# Reading a nanobody interface through its side chains

The target is a DUF982 domain-containing protein, possibly a single domain of it: MSALSFSPKVPVKTNAGHRLLISNVQAASKELLTWTERGPHWNRAARACTAALTGNATPQEARRCFRIAAIENGRLLPRIEEEN

The starting binder is a nanobody of 120 residues: EVQLLESGGGEVQPGGSLRLSCAASGFTVSSSFMSWYRQAPGKQREWVSEIFPNGATFYAESVKGRFTISRDNAKNTLYLQMSSLRAEDTAVYYCAKIDASSSGYISGHWGQGTLVTVKP

The site is largely helical. On the target, Arg44, Arg47, Arg64 and Arg67 supply positive charge, Glu61 and Glu72 negative charge, and Ala48, Ala51, Cys65, Ile68 and Ile71 nonpolar surface. Target loops contribute Asn56 to Thr58 and Leu76 to Arg79.

The nanobody meets this site with its binding loops, CDR1, CDR2 and CDR3, and with framework residues Trp47 and Glu50. Numbering is sequential, not an antibody scheme, and residues belong to the binder unless marked as the target's.

Every structure and every shift in binding here comes from computation, not measurement. Each round modifies the incumbent, the best design so far, and is judged against it.

## Round 1: D99G

Q: Could D99G boost binding to the target?

A: No, predicted binding falls sharply. Asp99 in CDR3 forms a salt bridge with target Arg64, and with glycine there the binder cannot be placed reliably. Losing the charge pair, loosening the loop, or both may be responsible. Asp99 stays.

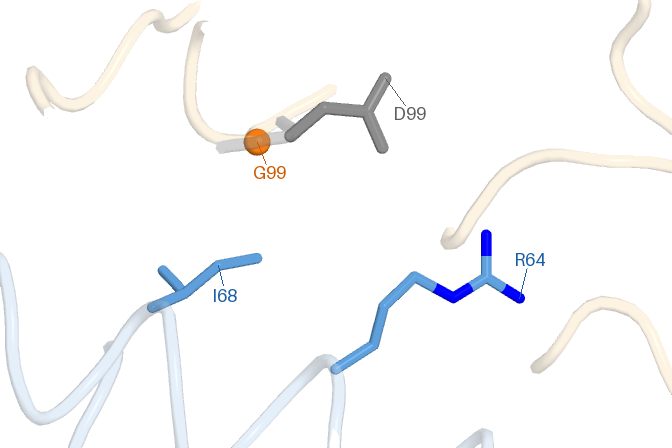
D99G beside target Arg64 and Ile68, with the old side chain in gray, the new in orange and target residues in blue. These views use one predicted model apiece and draw its polar contacts as dashes; the text follows the consensus of the predictions, so the two can differ.

## Round 2: N54L

Q: Does N54L make this binder stickier?

A: Yes, it is predicted to be stickier, and Leu54 enters the incumbent. Asn54 in CDR2 hydrogen-bonds to target Glu61 and the backbone of target Asn56. Leucine gives up those side-chain bonds, keeps the packing and backbone bond to target Glu61, and adds packing against target Thr58. Perhaps asparagine's bonds do not repay the cost of shedding water.

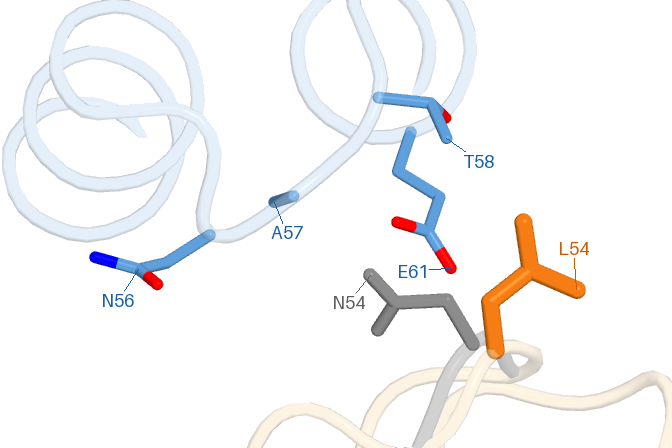
N54L with target Asn56, Ala57, Thr58 and Glu61.

## Round 3: S31D

Q: How does S31D alter the interaction?

A: It leaves the computed interaction about as strong as before. Ser31 in CDR1 only grazes target Arg64. Aspartate brings a backbone hydrogen bond to that arginine but no salt bridge, so its charge seems to go unused. Ser31 stays.

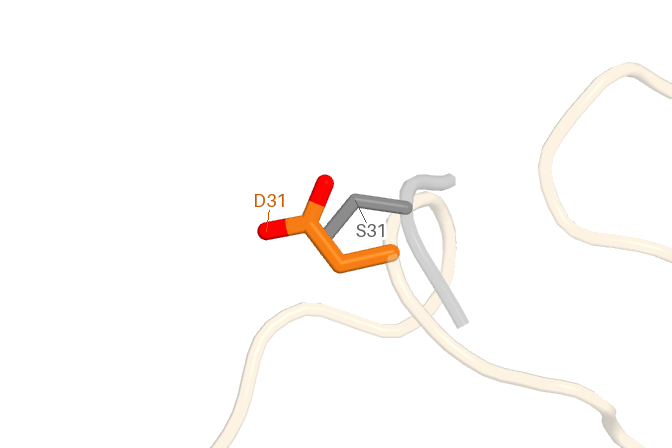
S31D, with no target residue near enough to be drawn.

## Round 4: F33E

Q: Should we worry that F33E might wreck binding?

A: No, it seems to leave predicted binding alone. Phe33 in CDR1 rests against target Arg44, Glu61, Arg64 and Cys65. Glutamate forms a salt bridge with target Arg64 but sits near the like charge of target Glu61. Leu54 also shifts its packing, and Ile98 loses contact with target His41 and Arg44. Gains and losses may cancel, and Phe33 stays.

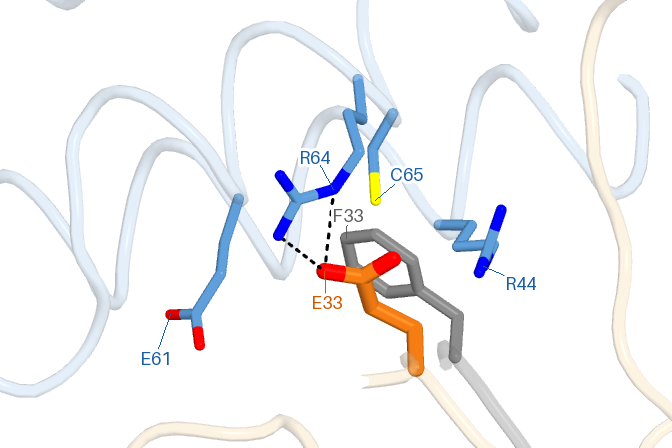
F33E among target Arg44, Glu61, Arg64 and Cys65.

## Round 5: S102K

Q: In which direction does S102K shift affinity?

A: In neither; modelled affinity is about the same. Ser102 in CDR3 has a backbone hydrogen bond to target Arg67, which lysine merely brushes. That bond apparently contributes little. Ser102 stays.

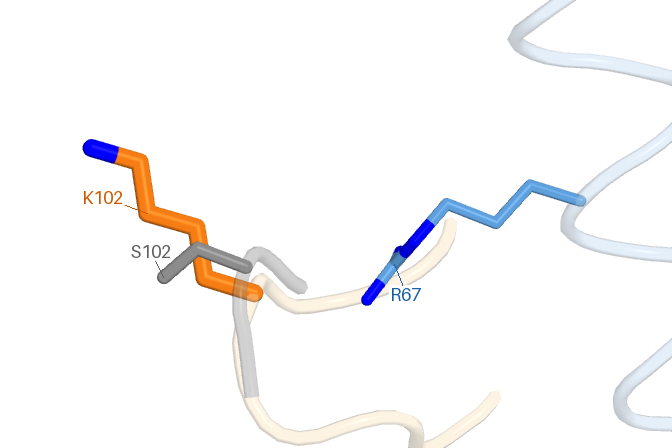
S102K next to target Arg67.

## Round 6: I98D

Q: Could I98D strengthen the binder's hold?

A: No, it is predicted to weaken it greatly. Ile98 in CDR3 lies against target His41 and makes a backbone hydrogen bond to target Arg44. Aspartate instead forms salt bridges with target Arg44 and Arg64, while Asp99 loses its own bridge and Pro53 leaves target Glu61. The neighbouring aspartates may compete for the same arginine, so new charge pairs need not be a net gain. Ile98 stays.

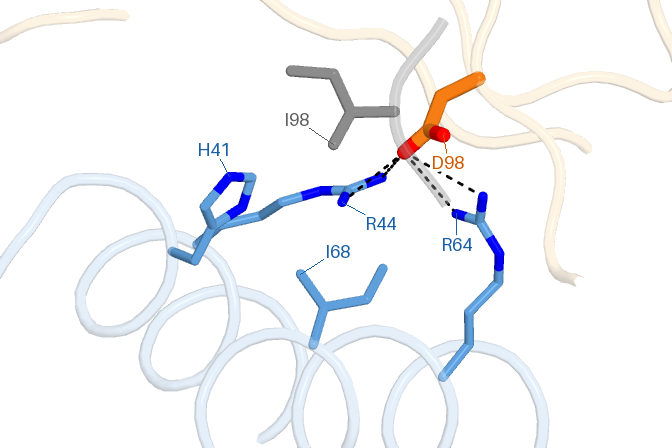
I98D with target His41, Arg44, Arg64 and Ile68.

## Round 7: L54Q and G104Y

Q: Do L54Q and G104Y together make the binder stickier?

A: Yes, it is modelled as stickier, and both replacements join the incumbent. Gln54 keeps leucine's contacts with target Thr58 and Glu61. In CDR3, Gly104 hardly reaches target Arg67, Ile71 and Leu76, whereas tyrosine's broad ring settles against target Leu76 and Pro78. Ser103 also gains a backbone hydrogen bond to target Arg67. Because the replacements arrive together, neither can claim the credit.

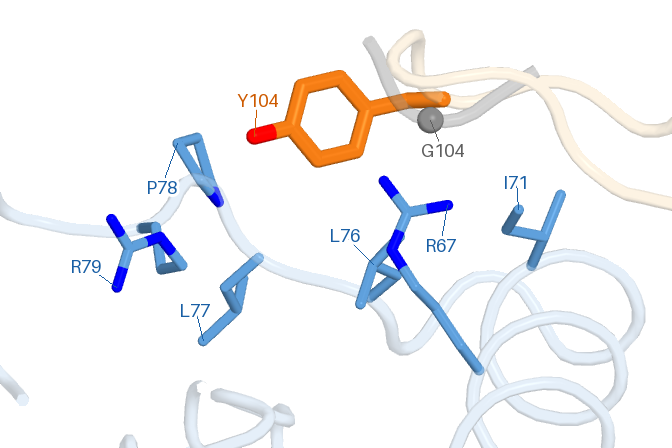
G104Y with target Arg67, Ile71 and Leu76 to Arg79.

## Round 8: I106L

Q: What does I106L do to the interaction?

A: The predicted interaction is diminished. Ile106 in CDR3 fits against target His41, Ile68, Ile71 and Glu72. Leucine, equal in size but branched differently, loses the histidine contact. Shape appears to matter here, and a salt bridge gained between Glu50 and target Arg47 does not compensate. Ile106 stays.

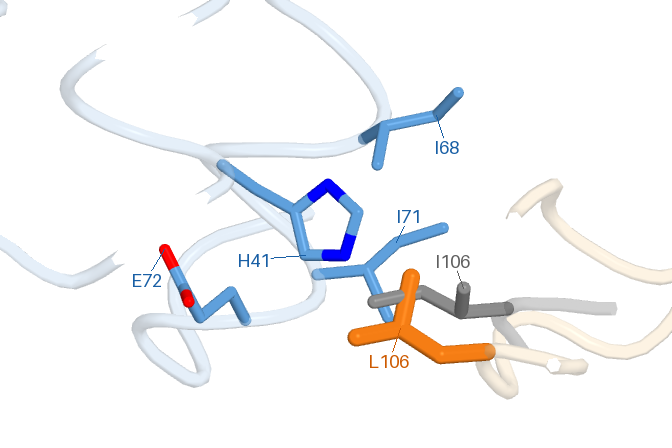
I106L against target His41, Ile68, Ile71 and Glu72.

## Round 9: F58P

Q: Is there reason to fear that F58P spoils binding?

A: Yes, binding is predicted to worsen severely. Phe58 in CDR2 covers target Arg47 and Ala51, while proline makes no lasting contact. Phe52 also loses target Cys65, and Tyr104 loses target Pro78. Beyond removing the aromatic ring, proline may distort the backbone and shift the binder. Phe58 stays.

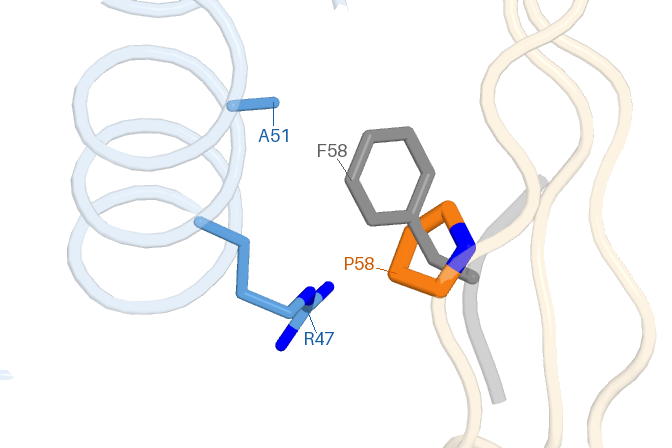
F58P beside target Arg47 and Ala51.

## Round 10: Q54K and F58W

Q: Which way do Q54K and F58W move affinity?

A: Downward; computed affinity drops steeply, and neither is kept. Lys54 still meets target Thr58 and Glu61, and Trp58 still meets target Arg47 and Ala51. Glu50 gains a salt bridge with target Arg47, while Ile98 loses its backbone bond to target Arg44. These modest changes do not explain so large a drop or show which replacement causes it.

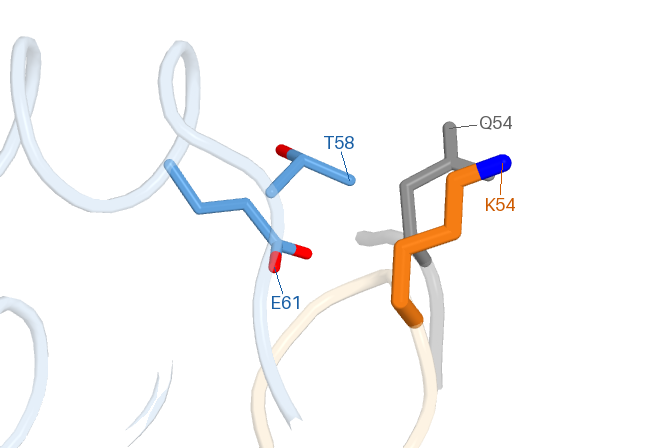
Q54K beside target Thr58 and Glu61.

## Round 11: F52E

Q: Could F52E boost binding?

A: No, a large loss of binding is predicted. Phe52 in CDR2 nestles among target Ala48, Ala57, Glu61 and Cys65, and the glutamate variant finds no dependable binding arrangement. A mostly nonpolar patch with an acid at its edge probably suits a negative charge poorly. Phe52 stays.

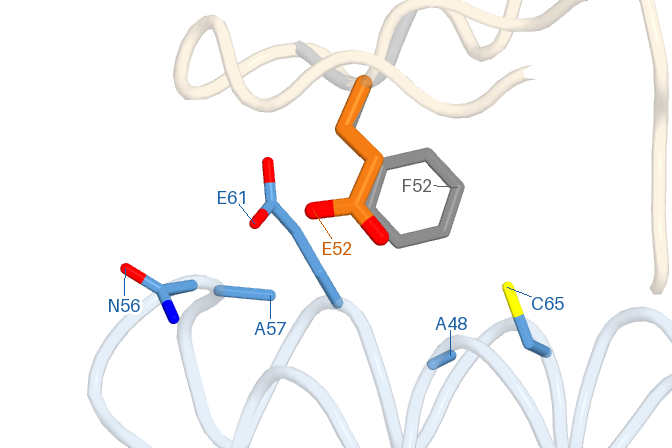
F52E laid onto the earlier design's pose, near target Ala48, Ala57, Glu61 and Cys65.

## Round 12: Q54S

Q: Is the binder stickier with Q54S?

A: Yes, it is predicted to stick better, and Ser54 enters the incumbent. Serine gives up glutamine's packing against target Thr58 and Glu61, keeps the backbone bond to that glutamate, and adds a side-chain hydrogen bond to it. Ala56 now touches target Ala57 and Asp99 presses against target Arg64, though Phe33 and Glu50 stop packing against target Arg44. The small side chain may let the loop seat more snugly.

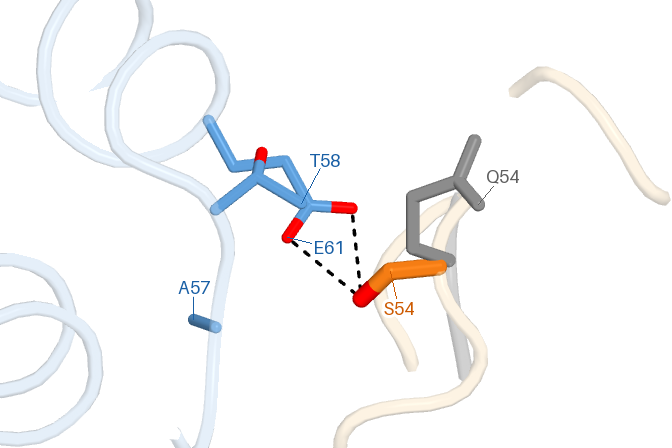
Q54S with target Ala57, Thr58 and Glu61.

## Round 13: S54H

Q: How does S54H change the interaction?

A: The modelled interaction weakens. Histidine restores packing against target Thr58 and Glu61 but lacks serine's side-chain bond. Contacts with target His41 and Arg44 return elsewhere, while Ala56 and Asp99 lose their new packing. The ring plausibly undoes the seating that serine allows. Ser54 stays.

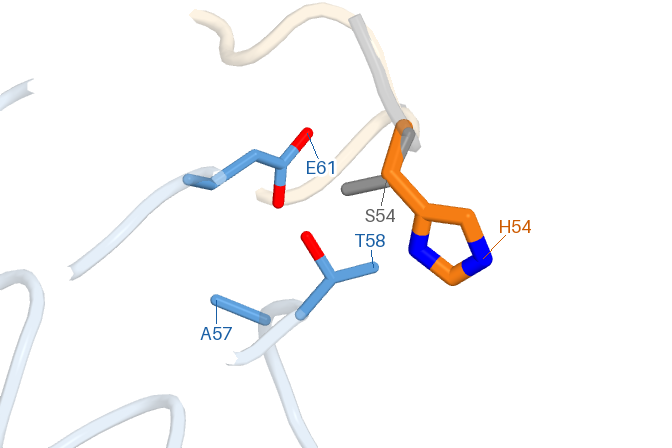
S54H with target Ala57, Thr58 and Glu61.

## Round 14: F52R

Q: Should we be concerned about F52R?

A: Yes, binding is expected to be far worse. With arginine replacing the ring that lies against target Ala48, Ala57, Glu61 and Cys65, no trustworthy placement emerges. Both signs of charge fare badly here, suggesting that the patch prefers a nonpolar partner. Phe52 stays.

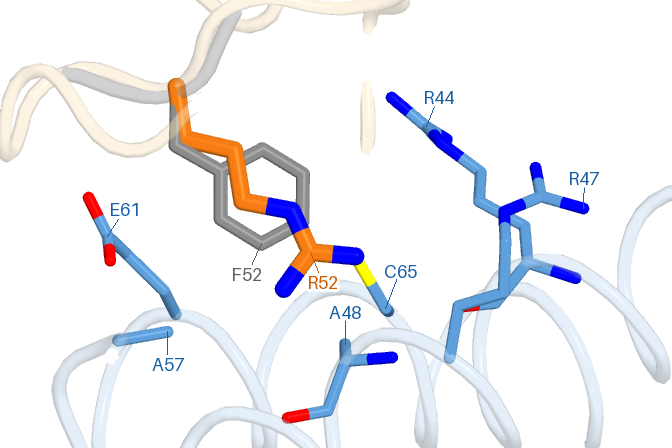
F52R laid onto the earlier design's pose, near target Arg44, Arg47, Ala48, Ala57, Glu61 and Cys65.

## Round 15: P53A and Y105F

Q: In which direction do P53A and Y105F push affinity?

A: Downward; predicted affinity drops, and the incumbent stands. In CDR2, Ala53 trades proline's packing against target Glu61 for a backbone hydrogen bond. In CDR3, either ring at 105 only skims target Ile71. Glu50 regains packing against target Arg44, while Asp99 loses its packing against target Arg64. Proline's rigidity may be missed, but the two effects cannot be separated.

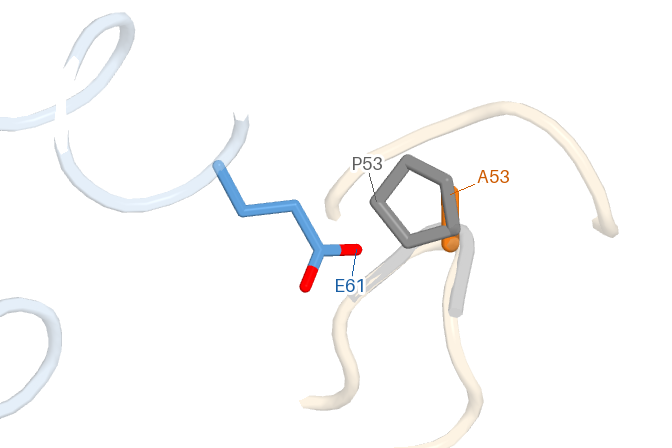
P53A next to target Glu61.

## Round 16: Y104T

Q: Could Y104T tighten binding?

A: No, predicted binding stays about level. Threonine loses tyrosine's packing against target Leu76 and Pro78 and makes only glancing contact with target Ile71 and Leu76. Phe33 and Glu50 regain packing against target Arg44, which may compensate. Tyr104 stays, although its ring appears dispensable.

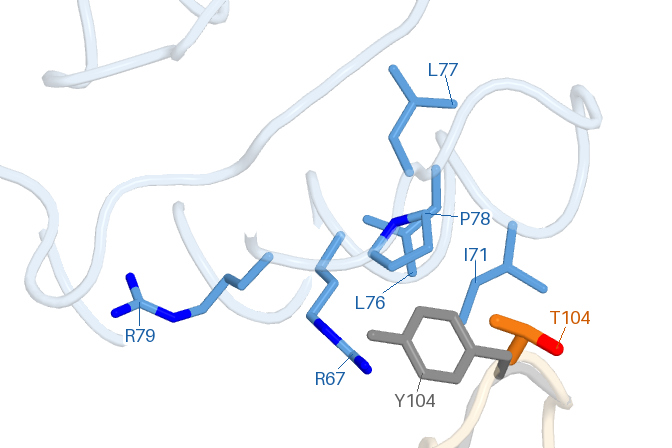
Y104T with target Arg67, Ile71 and Leu76 to Arg79.

## Round 17: P53Y and I106M

Q: Do P53Y and I106M give a stickier binder?

A: No, it is computed to be far less sticky, and neither is kept. Tyr53 still lies against target Glu61 and adds a backbone bond to it, while Met106 reaches the same target residues as isoleucine. Asp99 loses packing against target Arg64, but contacts with target Arg44 and Arg47 are gained. The contacts offer no clear explanation, and neither replacement can be singled out.

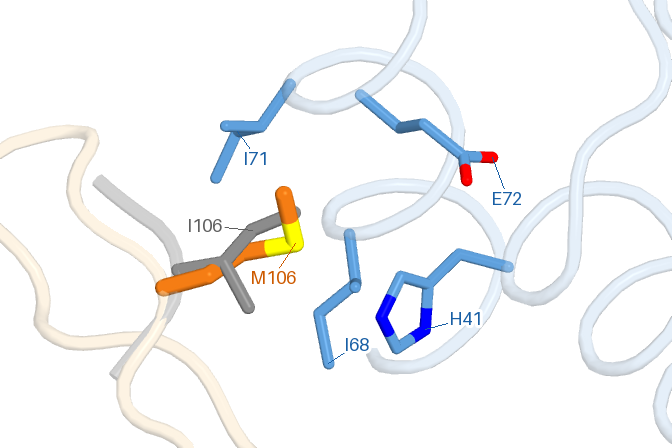
I106M against target His41, Ile68, Ile71 and Glu72.

## Round 18: S54N

Q: What effect does S54N have on the interaction?

A: The predicted interaction is greatly diminished. Asparagine, the starting residue, rests against target Glu61 and keeps the backbone bond, but here makes no side-chain bond to it. Ala56 and Asp99 lose packing, as with histidine, so poorer seating is plausible. The contacts leave unexplained why asparagine costs more. Ser54 stays.

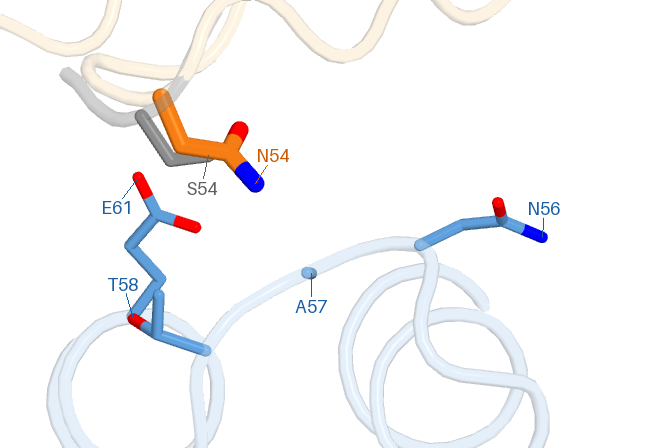
S54N with target Asn56, Ala57, Thr58 and Glu61.

## Round 19: A56Q and D99Q

Q: Should we worry about A56Q and D99Q together?

A: Yes, binding is predicted to worsen, and the incumbent stands. In CDR2, Gln56 leans on target Asn56, where alanine meets target Ala57. Gln99 loses the salt bridge and packing with target Arg64 and only brushes target Ile68. The backbone bonds from Ile98 and Ser103 to the target also vanish. A cost from losing the charge would agree with D99G, though A56Q may contribute.

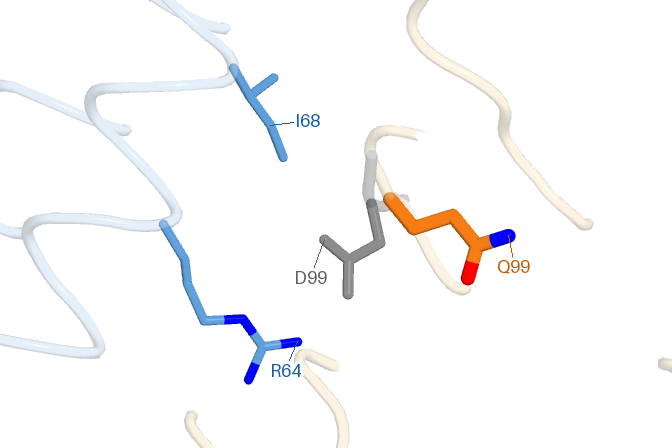
D99Q beside target Arg64 and Ile68.

## What this target wants from a binder

The best design overall carries N54S and G104Y relative to the start. It is predicted to bind far better, with a confidently modelled interface.

Its sequence is: EVQLLESGGGEVQPGGSLRLSCAASGFTVSSSFMSWYRQAPGKQREWVSEIFPSGATFYAESVKGRFTISRDNAKNTLYLQMSSLRAEDTAVYYCAKIDASSSYYISGHWGQGTLVTVKP

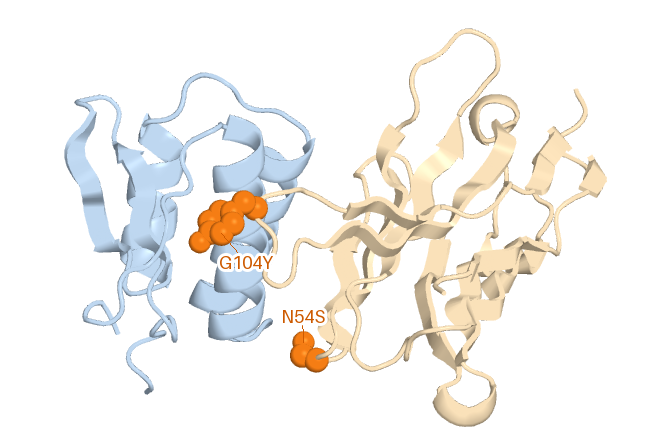
The whole final complex, with the target in pale blue, the binder in pale orange and side chains that differ from the start as orange spheres.

The predictions favor phenylalanine at binder position 52, on the patch formed by target Ala48, Ala57 and Cys65, and at 58, over target Arg47 and Ala51. In CDR3 they favor an acidic Asp99 paired with target Arg64, an uncharged Ile98 beside it, and isoleucine's shape at 106 against target His41, Ile68, Ile71 and Glu72.

Facing target Glu61, they favor keeping Pro53 and placing a small hydrogen-bonding serine at 54. Neither size nor polarity alone explains that preference, since leucine also outdoes asparagine. Positions 31, 33, 102 and 104 each tolerate a quite different side chain with little predicted change.

The predictions argue against a charge at 52, proline at 58, aspartate at 98, removing the acid at 99, and asparagine or histidine at 54. Although the site is rich in arginine, none of the added acids improves predicted binding, so a close fit around the existing salt bridges looks more promising than extra negative charge.